Shaping a nanobody against a YlxR domain-containing protein

How can a binder settle on a surface where acidic and basic side chains lie among small nonpolar patches? Burying a charge costs it its surrounding water, and a group that attracts one neighbour may repel the next. A largely helical site on a YlxR domain-containing protein poses this problem.

Target sequence: MVTGSRPTSDISDTDNGPVRGALGRRGSERRCIVTREQKPPEGMIRFVVSPDNRVVPDLAGKLPGRGMWLSASRDVLDSARTRQAFARAAKAQVIVPDGLADLVEAALVQRMLDAVSLARRAGQTVCGFQKCREWLTSGRVGVVIRSESASPDEFSRLVSGRRSLPVVTVPDRVLESAFSRDRAVYAVMAPGALAQRLIAEHERFSGVAGRPLPDPAGVSKEQAEL

Starting nanobody: QVQLVESVGGLVQPGDSLRLSCAASGPLFSGYVIAWFRQVPGKEREFVSHIRYNGLAKYADSVEGRFTISRDSAKRTVYLQMNTLAPEDTAAYYCAARDFLKYQGGPGGPYDSWGQGTLVTVSS

Co-folded model of the target and the binder:
């Protein structure tokens, strides 16, 4: 009996070669090799096998080789089933690093740091309460960036009147390193490709890091609307 | 590099509790994984617990359920609450730190900053 909507023949467990463009195209889905869930690539992490048979994350989708996709979730990455799922998908015995979720999390934090740093060099971001407030009131903001240690009351004052904007909460290391300042706890970024990249990387980061980070006042503790 | 200073340990009876603290000074505390290790003279250093920058913790099997690690970012301090202490918990306790962006790996290491250690004795 045909069940009608199980598209295993339409979606491969692996892909062939690097992903073109951002993290994929509209309507393109990947199947998680562990959970069998199908999602757009934006909620997924690509892995490849290195020449020495080690599983390595490919967060940009640029590495050559057969891609294996997992949901961007700490529970999935650290699942007892994951080693065997990689072996099946690779059709070979492979080495899965200990602490795979921690490895992916560190790489995603580095990617968020890189996006903020690039935006800073391009003049697309400012740090600090007063500067952020000026940009917010002038309407030049595409994403608000809050460090996890930021005061909820102060953050609520920062975003007063602009609560509809996307907010990402990041490890303190991201803003401190991007701006070379201890206790850099607020930043804003102009609308554009770097803001969109930061939001997308943060979504994957949130699933891998576990939740919640320290509670920002307002929208981002719950479902934030874009 | 971060500097780490453990609190004074102590002598306790079996079944007692003791809390150790590890005070950190230096840059980028928020980006560190802080761990506790212990060492009995003549034996290899043993992982006890670690806590990540975001509060996620792991424990060695021998202490899980009895020990709790926590962090207070405002005070730049990590705590190890040790409950239901037994003579086999007697050791020198060390805190250690690593930058989570520079070093990835299992709970056992590597760590690039270490405290001086503090002695905990559980009488038998």
């Amino acid at each position: 009996m045909v069940t009608g909507s199980r598209p295993t023949s339409d979606i491969s467990d692996t892909d062939n070669g690097p992903v073109r463009g951002a993290l994929g195209r509209r309507g393109s889905e990947r199947r998680c090799i562990v959970t069998r869930e199908q999602k757009p690539p934006e909620g997924m992490i690509r892995f490849v096998v290195s020449p020495d048979n080690r599983v390595v994350p490919d967060l940009a989708g640029k590495l050559p080789g057969r891609g294996m996709w997992l949901s961007a979730s700490r529970d999935v990455l650290d699942s007892a089933r994951t080693r065997q799922a990689f072996a099946r998908a690779a059709k070979a015995q492979v080495i899965v690093p200990d602490g795979l979720a921690d490895l992916v999390e560190a790489a995603l934090v580095q990617r968020m740091l890189d996006a903020v740093s690039l935006a800073r060099r391009a003049g697309q971001t400012v740090c600090g309460f007063q500067k952020c407030r000026e940009w917010l009131t002038s309407g030049r903001v595409g994403v608000v960036i809050r460090s996890e240690s930021a005061s909820p009351d102060e953050f609520s004052r920062l975003v007063s009147g602009r609560r509809s904007l996307p907010v990402v909460t990041v490890p303190d290391r991201v803003l401190e390193s991007a701006f070379s300042r201890d206790r850099a706890v607020y930043a804003v970024m102009a609308p554009g490709a770097l803001a969109q990249r930061l939001i997308a990387e943060h979504e994957r980061f949130s699933g891998v890091a576990g939740r919640p980070l320290p509670d920002p006042a307002g929208v981002s503790k719950e479902q934030a609307e874009l | 590099q971060v500097q780490l200073v453990e609190s004074v340990g102590g002598l306790v009876q079996p079944g007692d509790s003791l809390r150790l603290s590890c005070a950190a000074s230096g840059p980028l505390f928020s980006g560190y994984v802080i761990a506790w290790f212990r060492q009995v003279p003549g034996k290899e250093r043993e992982f006890v617990s670690h806590i990540r920058y975001n509060g996620l913790a792991k424990y060695a099997d021998s202490v899980e359920g009895r020990f709790t690690i926590s962090r207070d970012s405002a005070k730049r301090t990590v705590y190890l609450q040790m409950n239901t202490l037994a003579p086999e918990d007697t050791a020198a306790y060390y805190c250690a730190a690593r930058d989570f962006l520079k070093y990835q790996g299992g709970p056992g290491g590597p760590y690039d900053s270490w405290g001086q250690g503090t002695l905990v004795t559980v009488s038998s």

Every structure and binding outcome here is predicted by computation, not measured. Numbering runs sequentially along each chain, without an antibody scheme. Each step makes swaps in the parent sequence, the best binder so far, and only improvements carry forward. Target residues are marked as such; all others are the binder's.

Step 1 makes L28Y, L56M and D99T. Leu28 rests against target Arg173 and Glu176, Leu56 touches target Arg74, and Asp99 forms a salt bridge with target Arg173. Do these swaps weaken or strengthen the grip?

Prediction: They weaken it greatly. No reliable binding arrangement emerges. Neutral threonine cannot keep the salt bridge, which may contribute.

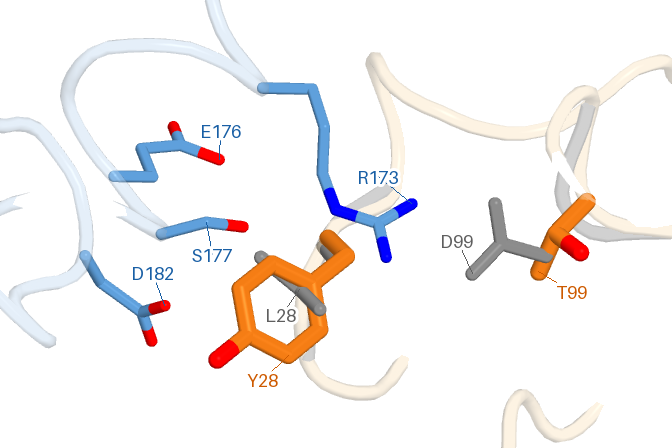
L28Y and D99T overlaid on the parent pose near target Arg173 and Glu176, with old side chains gray, new ones orange and target residues blue. Here and below, any dashes link polar atoms that lie close in one sampled model; the discussion ignores those that don't recur across predictions.

Step 2 combines R52N, D99I and Q104K. Arg52 bridges to target Asp102 and Glu105 despite lying near target Arg74. Asp99 pairs with target Arg173, and Gln104 touches target Leu103 and Ala106. Is this a gain-of-binding variant?

Prediction: No, it loses binding heavily. Its placement becomes uncertain, plausibly because charge pairs disappear from two loops without replacement.

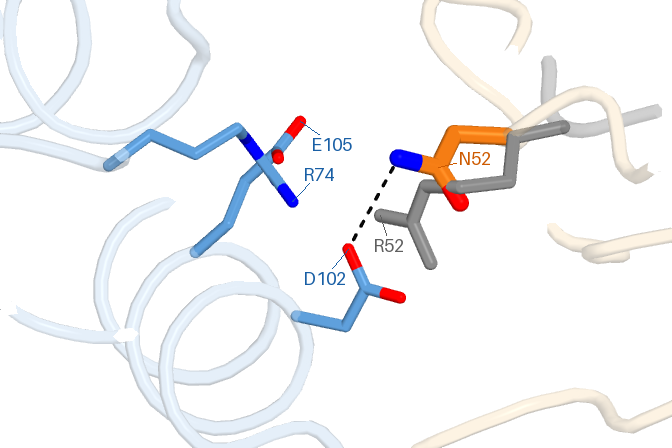
R52N beside target Arg74, Asp102 and Glu105.

Step 3 tries L28F, L56R, K58E and Q104E. Leu28 contacts target Arg173 and Glu176, Leu56 meets target Arg74, Lys58 grazes target Asp102, and Gln104 touches target Leu103 and Ala106. Is this harmful or helpful to the complex?

Prediction: Harmful. The binder shifts, Phe28 keeps only target Glu176, and Glu104 has no lasting partner. Arg56 lies against target Arg74 and Glu58 near target Asp102, so uncompensated repulsion is a possible cause.

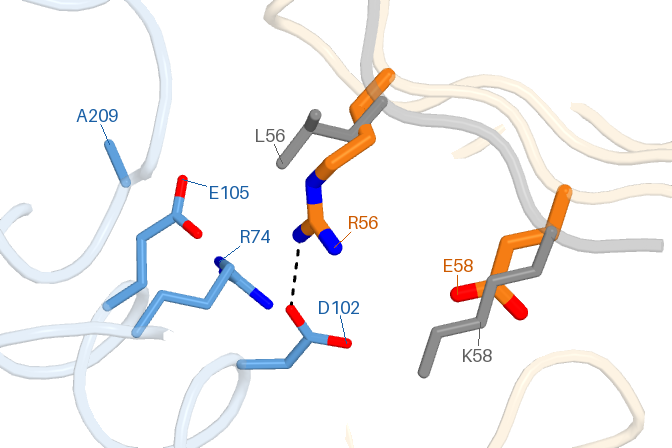
L56R and K58E with target Arg74, Asp102 and Glu105.

Step 4 introduces L28D, R52S, N54W and F100N. Leu28 touches target Arg173 and Glu176, and Arg52 pairs with target Asp102 and Glu105. Asn54 hydrogen-bonds to the backbone of target Ala209, while Phe100 covers target Ala106, Val109 and Arg173. Does the grip weaken or strengthen?

Prediction: It weakens sharply, with no convincing fit. Losing both salt bridges and an aromatic contact may be responsible.

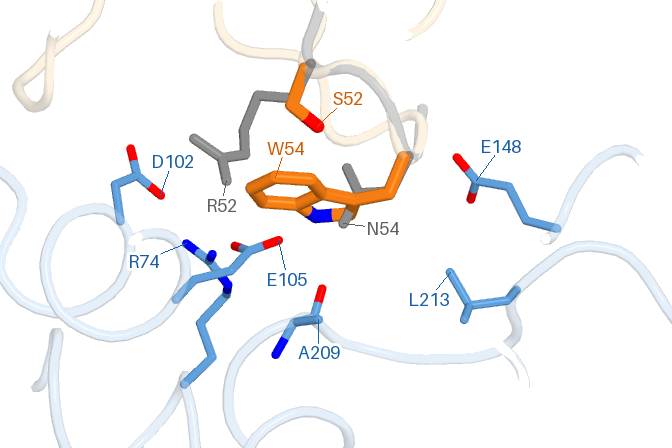
N54W and R52S overlaid on the parent pose near target Asp102, Glu105 and Ala209.

Step 5 makes G31Y alone, in CDR1, the first binding loop. Gly31 only brushes target Arg173. Should this count as a gain-of-binding variant?

Prediction: No, binding falls steeply. The complex is no longer well defined, suggesting too little room for a large ring here.

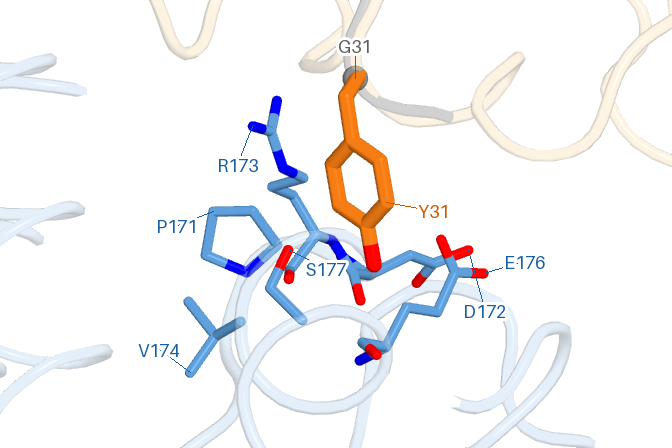
G31Y overlaid on the parent pose near target Asp172, Arg173 and Glu176.

Step 6 combines G31I, D99E, L101V and Q104L. Gly31 brushes target Arg173, which Asp99 pairs with. Leu101 contacts target Ala106, Val109 and Arg173, and Gln104 meets target Leu103 and Ala106. Do the swaps harm or help the complex?

Prediction: They harm it severely, leaving no dependable placement. Glutamate keeps the charge and valine stays nonpolar, so altered reach may matter, as may crowding at position 31.

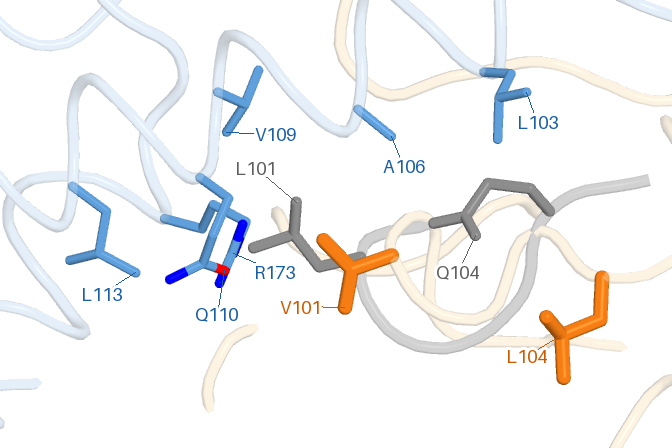
L101V and Q104L with target Leu103, Ala106 and Val109.

Step 7 tries L28F, S30N, R52L and L101V. Leu28 touches target Arg173 and Glu176, and Ser30 hydrogen-bonds to the latter. Arg52 bridges to target Asp102 and Glu105, while Leu101 lies on target Ala106, Val109 and Arg173. Is the grip weaker or stronger?

Prediction: Much weaker. No clear docking remains, perhaps because nothing replaces the salt bridges of Arg52, although no swap is isolated.

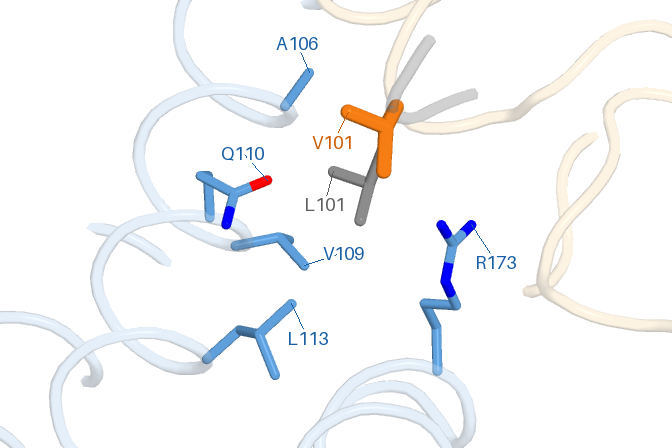
L101V overlaid on the parent pose near target Ala106, Val109 and Arg173.

Step 8 makes just R52H, in CDR2, where Arg52 pairs with target Asp102 and Glu105. Does this variant gain binding?

Prediction: No, it loses a great deal and finds no trustworthy fit. Histidine is shorter and mostly neutral, so it probably leaves both acids without a positive partner.

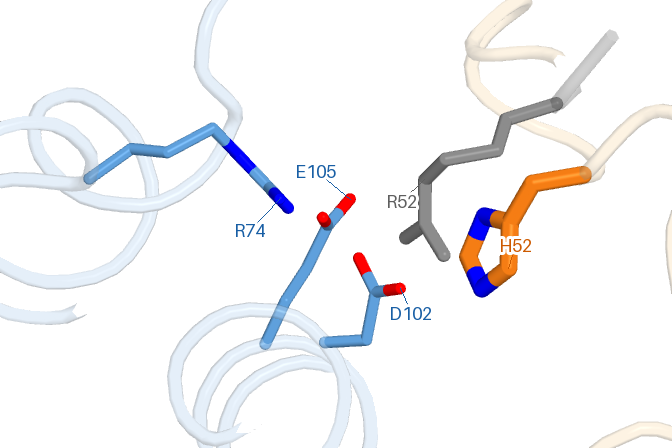
R52H beside target Arg74, Asp102 and Glu105.

Step 9 makes Y103I in CDR3, where Tyr103 has no consistent target contact. Is it harmful or helpful to the complex?

Prediction: Helpful, and Y103I enters the parent sequence. Ile103 settles against target Leu103, although Gln104 loses its contacts with target Leu103 and Ala106. An aliphatic side chain seems to suit this nonpolar spot better than a ring.

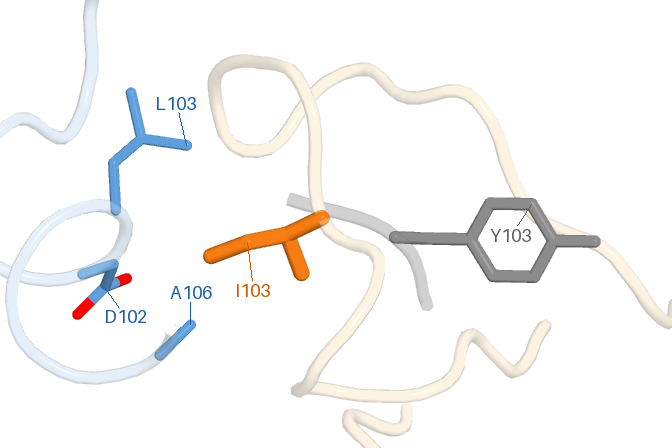
Y103I with target Asp102, Leu103 and Ala106.

Step 10 introduces S30T, R52Y, F100S and G106R. Ser30 hydrogen-bonds to target Glu176, Arg52 pairs with target Asp102 and Glu105, Phe100 covers target Glu105 and Ala106, and Gly106 grazes target Asp98. Do they weaken or strengthen the grip?

Prediction: They weaken it greatly. The binder's position is unresolved, possibly reflecting lost charge pairing and the missing ring at position 100.

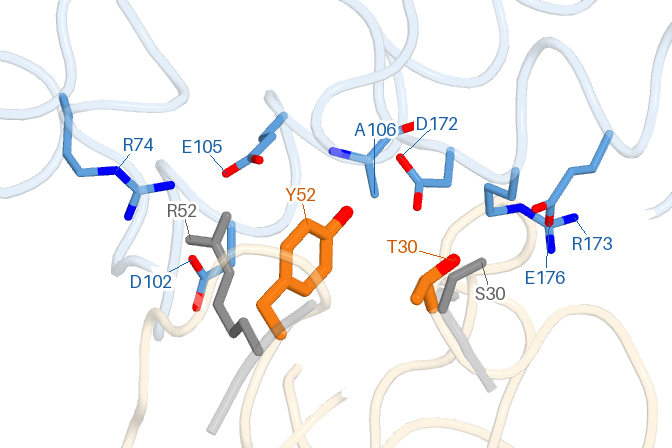
R52Y and S30T with target Asp102, Glu105 and Glu176.

Step 11 combines L28M, Y53F and F100Y. Leu28 touches target Arg173, Tyr53 hydrogen-bonds to target Glu105 and rests on target Pro171, and Phe100 contacts target Glu105 and Ala106. Is this a gain-of-binding variant?

Prediction: No, it loses binding heavily, with no credible arrangement. Removing the Tyr53 hydroxyl rules out its hydrogen bond, while a new hydroxyl at position 100 may be costly to bury. Either could contribute.

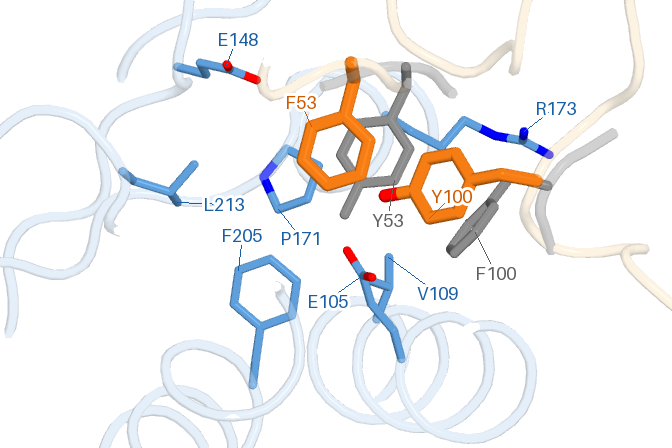
Y53F and F100Y with target Glu105, Val109 and Pro171.

Step 12 tries L28F, R52F, G55H and L56R. Leu28 touches target Arg173, Arg52 bridges to target Asp102 and Glu105, Gly55 has no regular partner, and Leu56 meets target Arg74. Is the complex harmed or helped?

Prediction: Helped, and all four swaps carry forward. The binder shifts, and Arg56, though near target Arg74, takes over both salt bridges, which may explain why Arg52 is now dispensable. Phe52 rests on target Asp102, and His55 reaches target Leu213 and Pro216. Phe28 touches target Glu176 and makes a backbone hydrogen bond with target Asp182, while Leu101 leaves target Ala106.

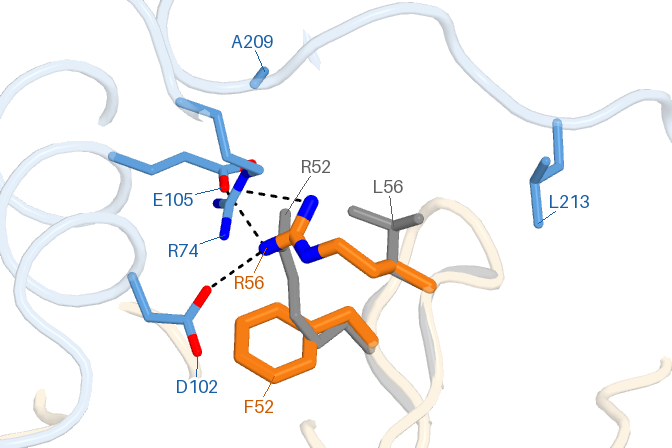
L56R and R52F near target Arg74, Asp102 and Glu105, with the old binder overlaid on the new pose.

Step 13 makes K58Q in CDR2. Lys58 now has no persistent target contact. Does the swap weaken or strengthen the grip?

Prediction: Neither, the grip is essentially unchanged. Gln58 also stays clear of the target, which likely explains the result. The parent sequence keeps lysine.

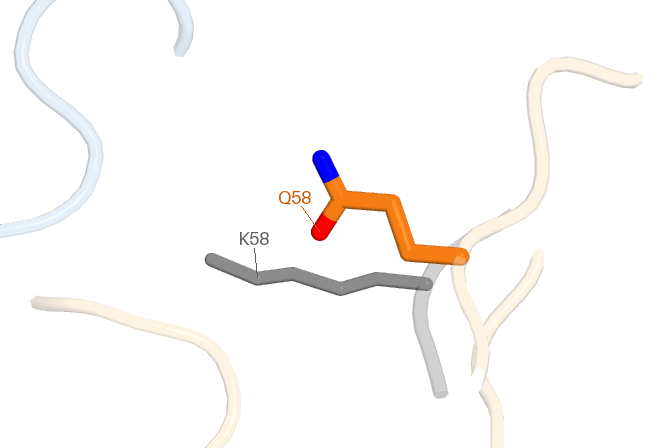
K58Q, with no target residue near enough to draw.

Step 14 introduces F28L, D99N, F100L and G105R. Phe28 engages target Glu176 and Asp182, and Asp99 pairs with target Arg173. Phe100 covers target Glu105, Ala106 and Val109, while Gly105 skims target Asp98 and Leu103. Does this variant gain binding?

Prediction: No, binding drops sharply and no firm placement survives. Neutralizing Asp99 and removing two contacting rings are plausible causes.

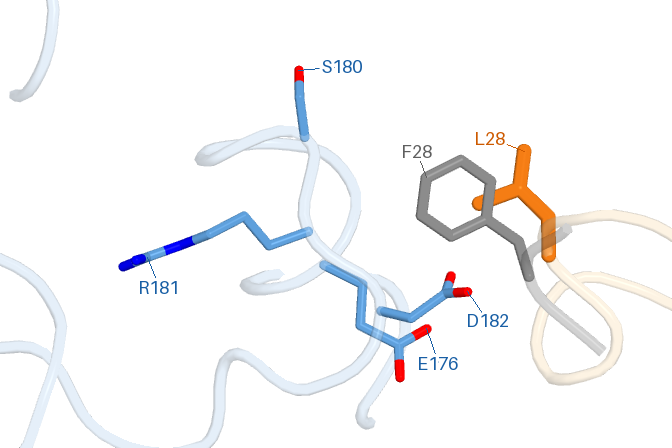
F28L overlaid on the parent pose near target Glu176, Ser180, Arg181 and Asp182.

Step 15 combines I103F, Q104F and G106P. Ile103 contacts target Asp102, Leu103 and Ala106, Gln104 brushes target Leu103, and Gly106 grazes target Asp98. Is this harmful or helpful to the complex?

Prediction: Very harmful. The binder moves and Phe104 meets target Leu103, but Phe103 and Pro106 hold no stable contact, and His55 loses target Pro216. The missing isoleucine packing probably matters, and proline may constrain the loop.

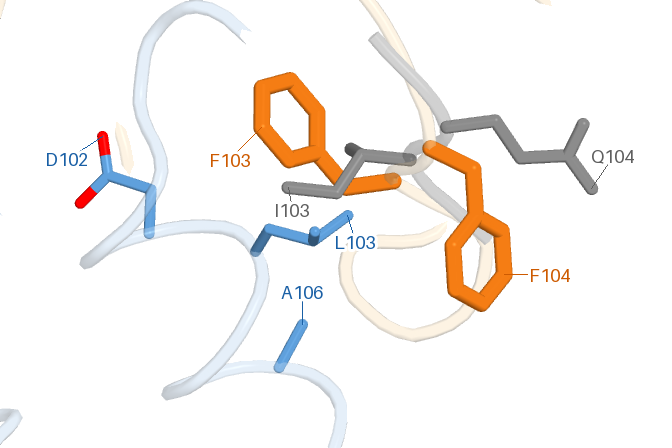
I103F and Q104F with target Asp102, Leu103 and Ala106.

Step 16 tries G31N, G105F and G106S. Gly31 makes a backbone hydrogen bond with target Arg173, Gly105 skims target Asp98 and Leu103, and Gly106 grazes target Asp98. Does the grip weaken or strengthen?

Prediction: It strengthens, and all three swaps are kept. Asn31 lies against target Arg173 and hydrogen-bonds to it, while Phe105 and Ser106 have no lasting partners. Pro27 gains target Asp182 and Phe28 gains target Ser180 and Arg181, though Arg56 loses its bridge to target Asp102. A closer CDR1 fit may explain the gain; the contacts leave the roles of Phe105 and Ser106 unclear.

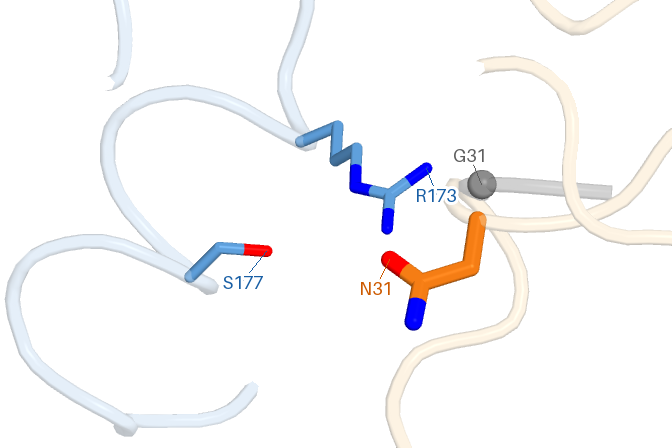
G31N with target Arg173 and Ser177.

The best design overall, predicted to bind far better than the start, carries L28F, G31N, R52F, G55H, L56R, Y103I, G105F and G106S.

Final sequence: QVQLVESVGGLVQPGDSLRLSCAASGPFFSNYVIAWFRQVPGKEREFVSHIFYNHRAKYADSVEGRFTISRDSAKRTVYLQMNTLAPEDTAAYYCAARDFLKIQFSPGGPYDSWGQGTLVTVSS

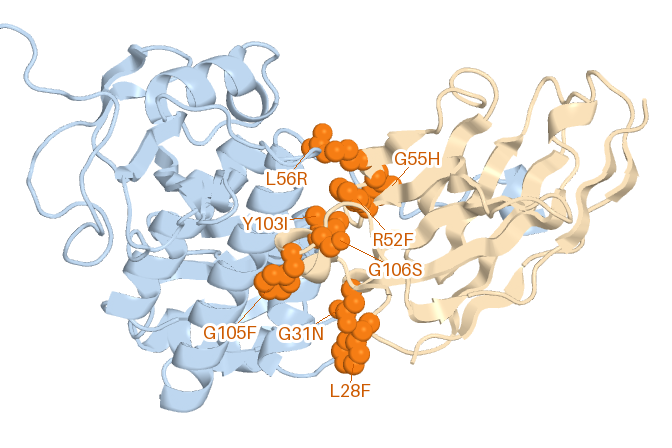
The whole final complex, with the target pale blue, the binder pale orange and side chains that differ from the start as orange spheres.

The predictions favor nonpolar CDR3 side chains, Phe100, Leu101 and Ile103, along the target helix around Ala106 and Val109. Of the retained swaps, only Y103I is shown to help alone. They also favor acidic Asp99 and compact, polar Asn31 at target Arg173, a small hydrogen-bonding Ser30 at target Glu176, and aromatic Phe28 against the target loop from Ser180 to Asp182.

In CDR2, they favor hydrogen-bond donors, Tyr53 and Asn54, at target Glu105, with Phe52 on target Asp102 and His55 on target Leu213. Every improved design has arginine at position 52 or 56, although in the final model Arg56 chiefly touches target Arg74 and hydrogen-bonds to the backbone of target Ala209.

The predictions argue against removing Arg52 without a nearby replacement, against tyrosine at position 31 and against aromatic rings at 103. Changes to Asp99, Phe100 or Leu101 also look risky, though they are only tried alongside other swaps.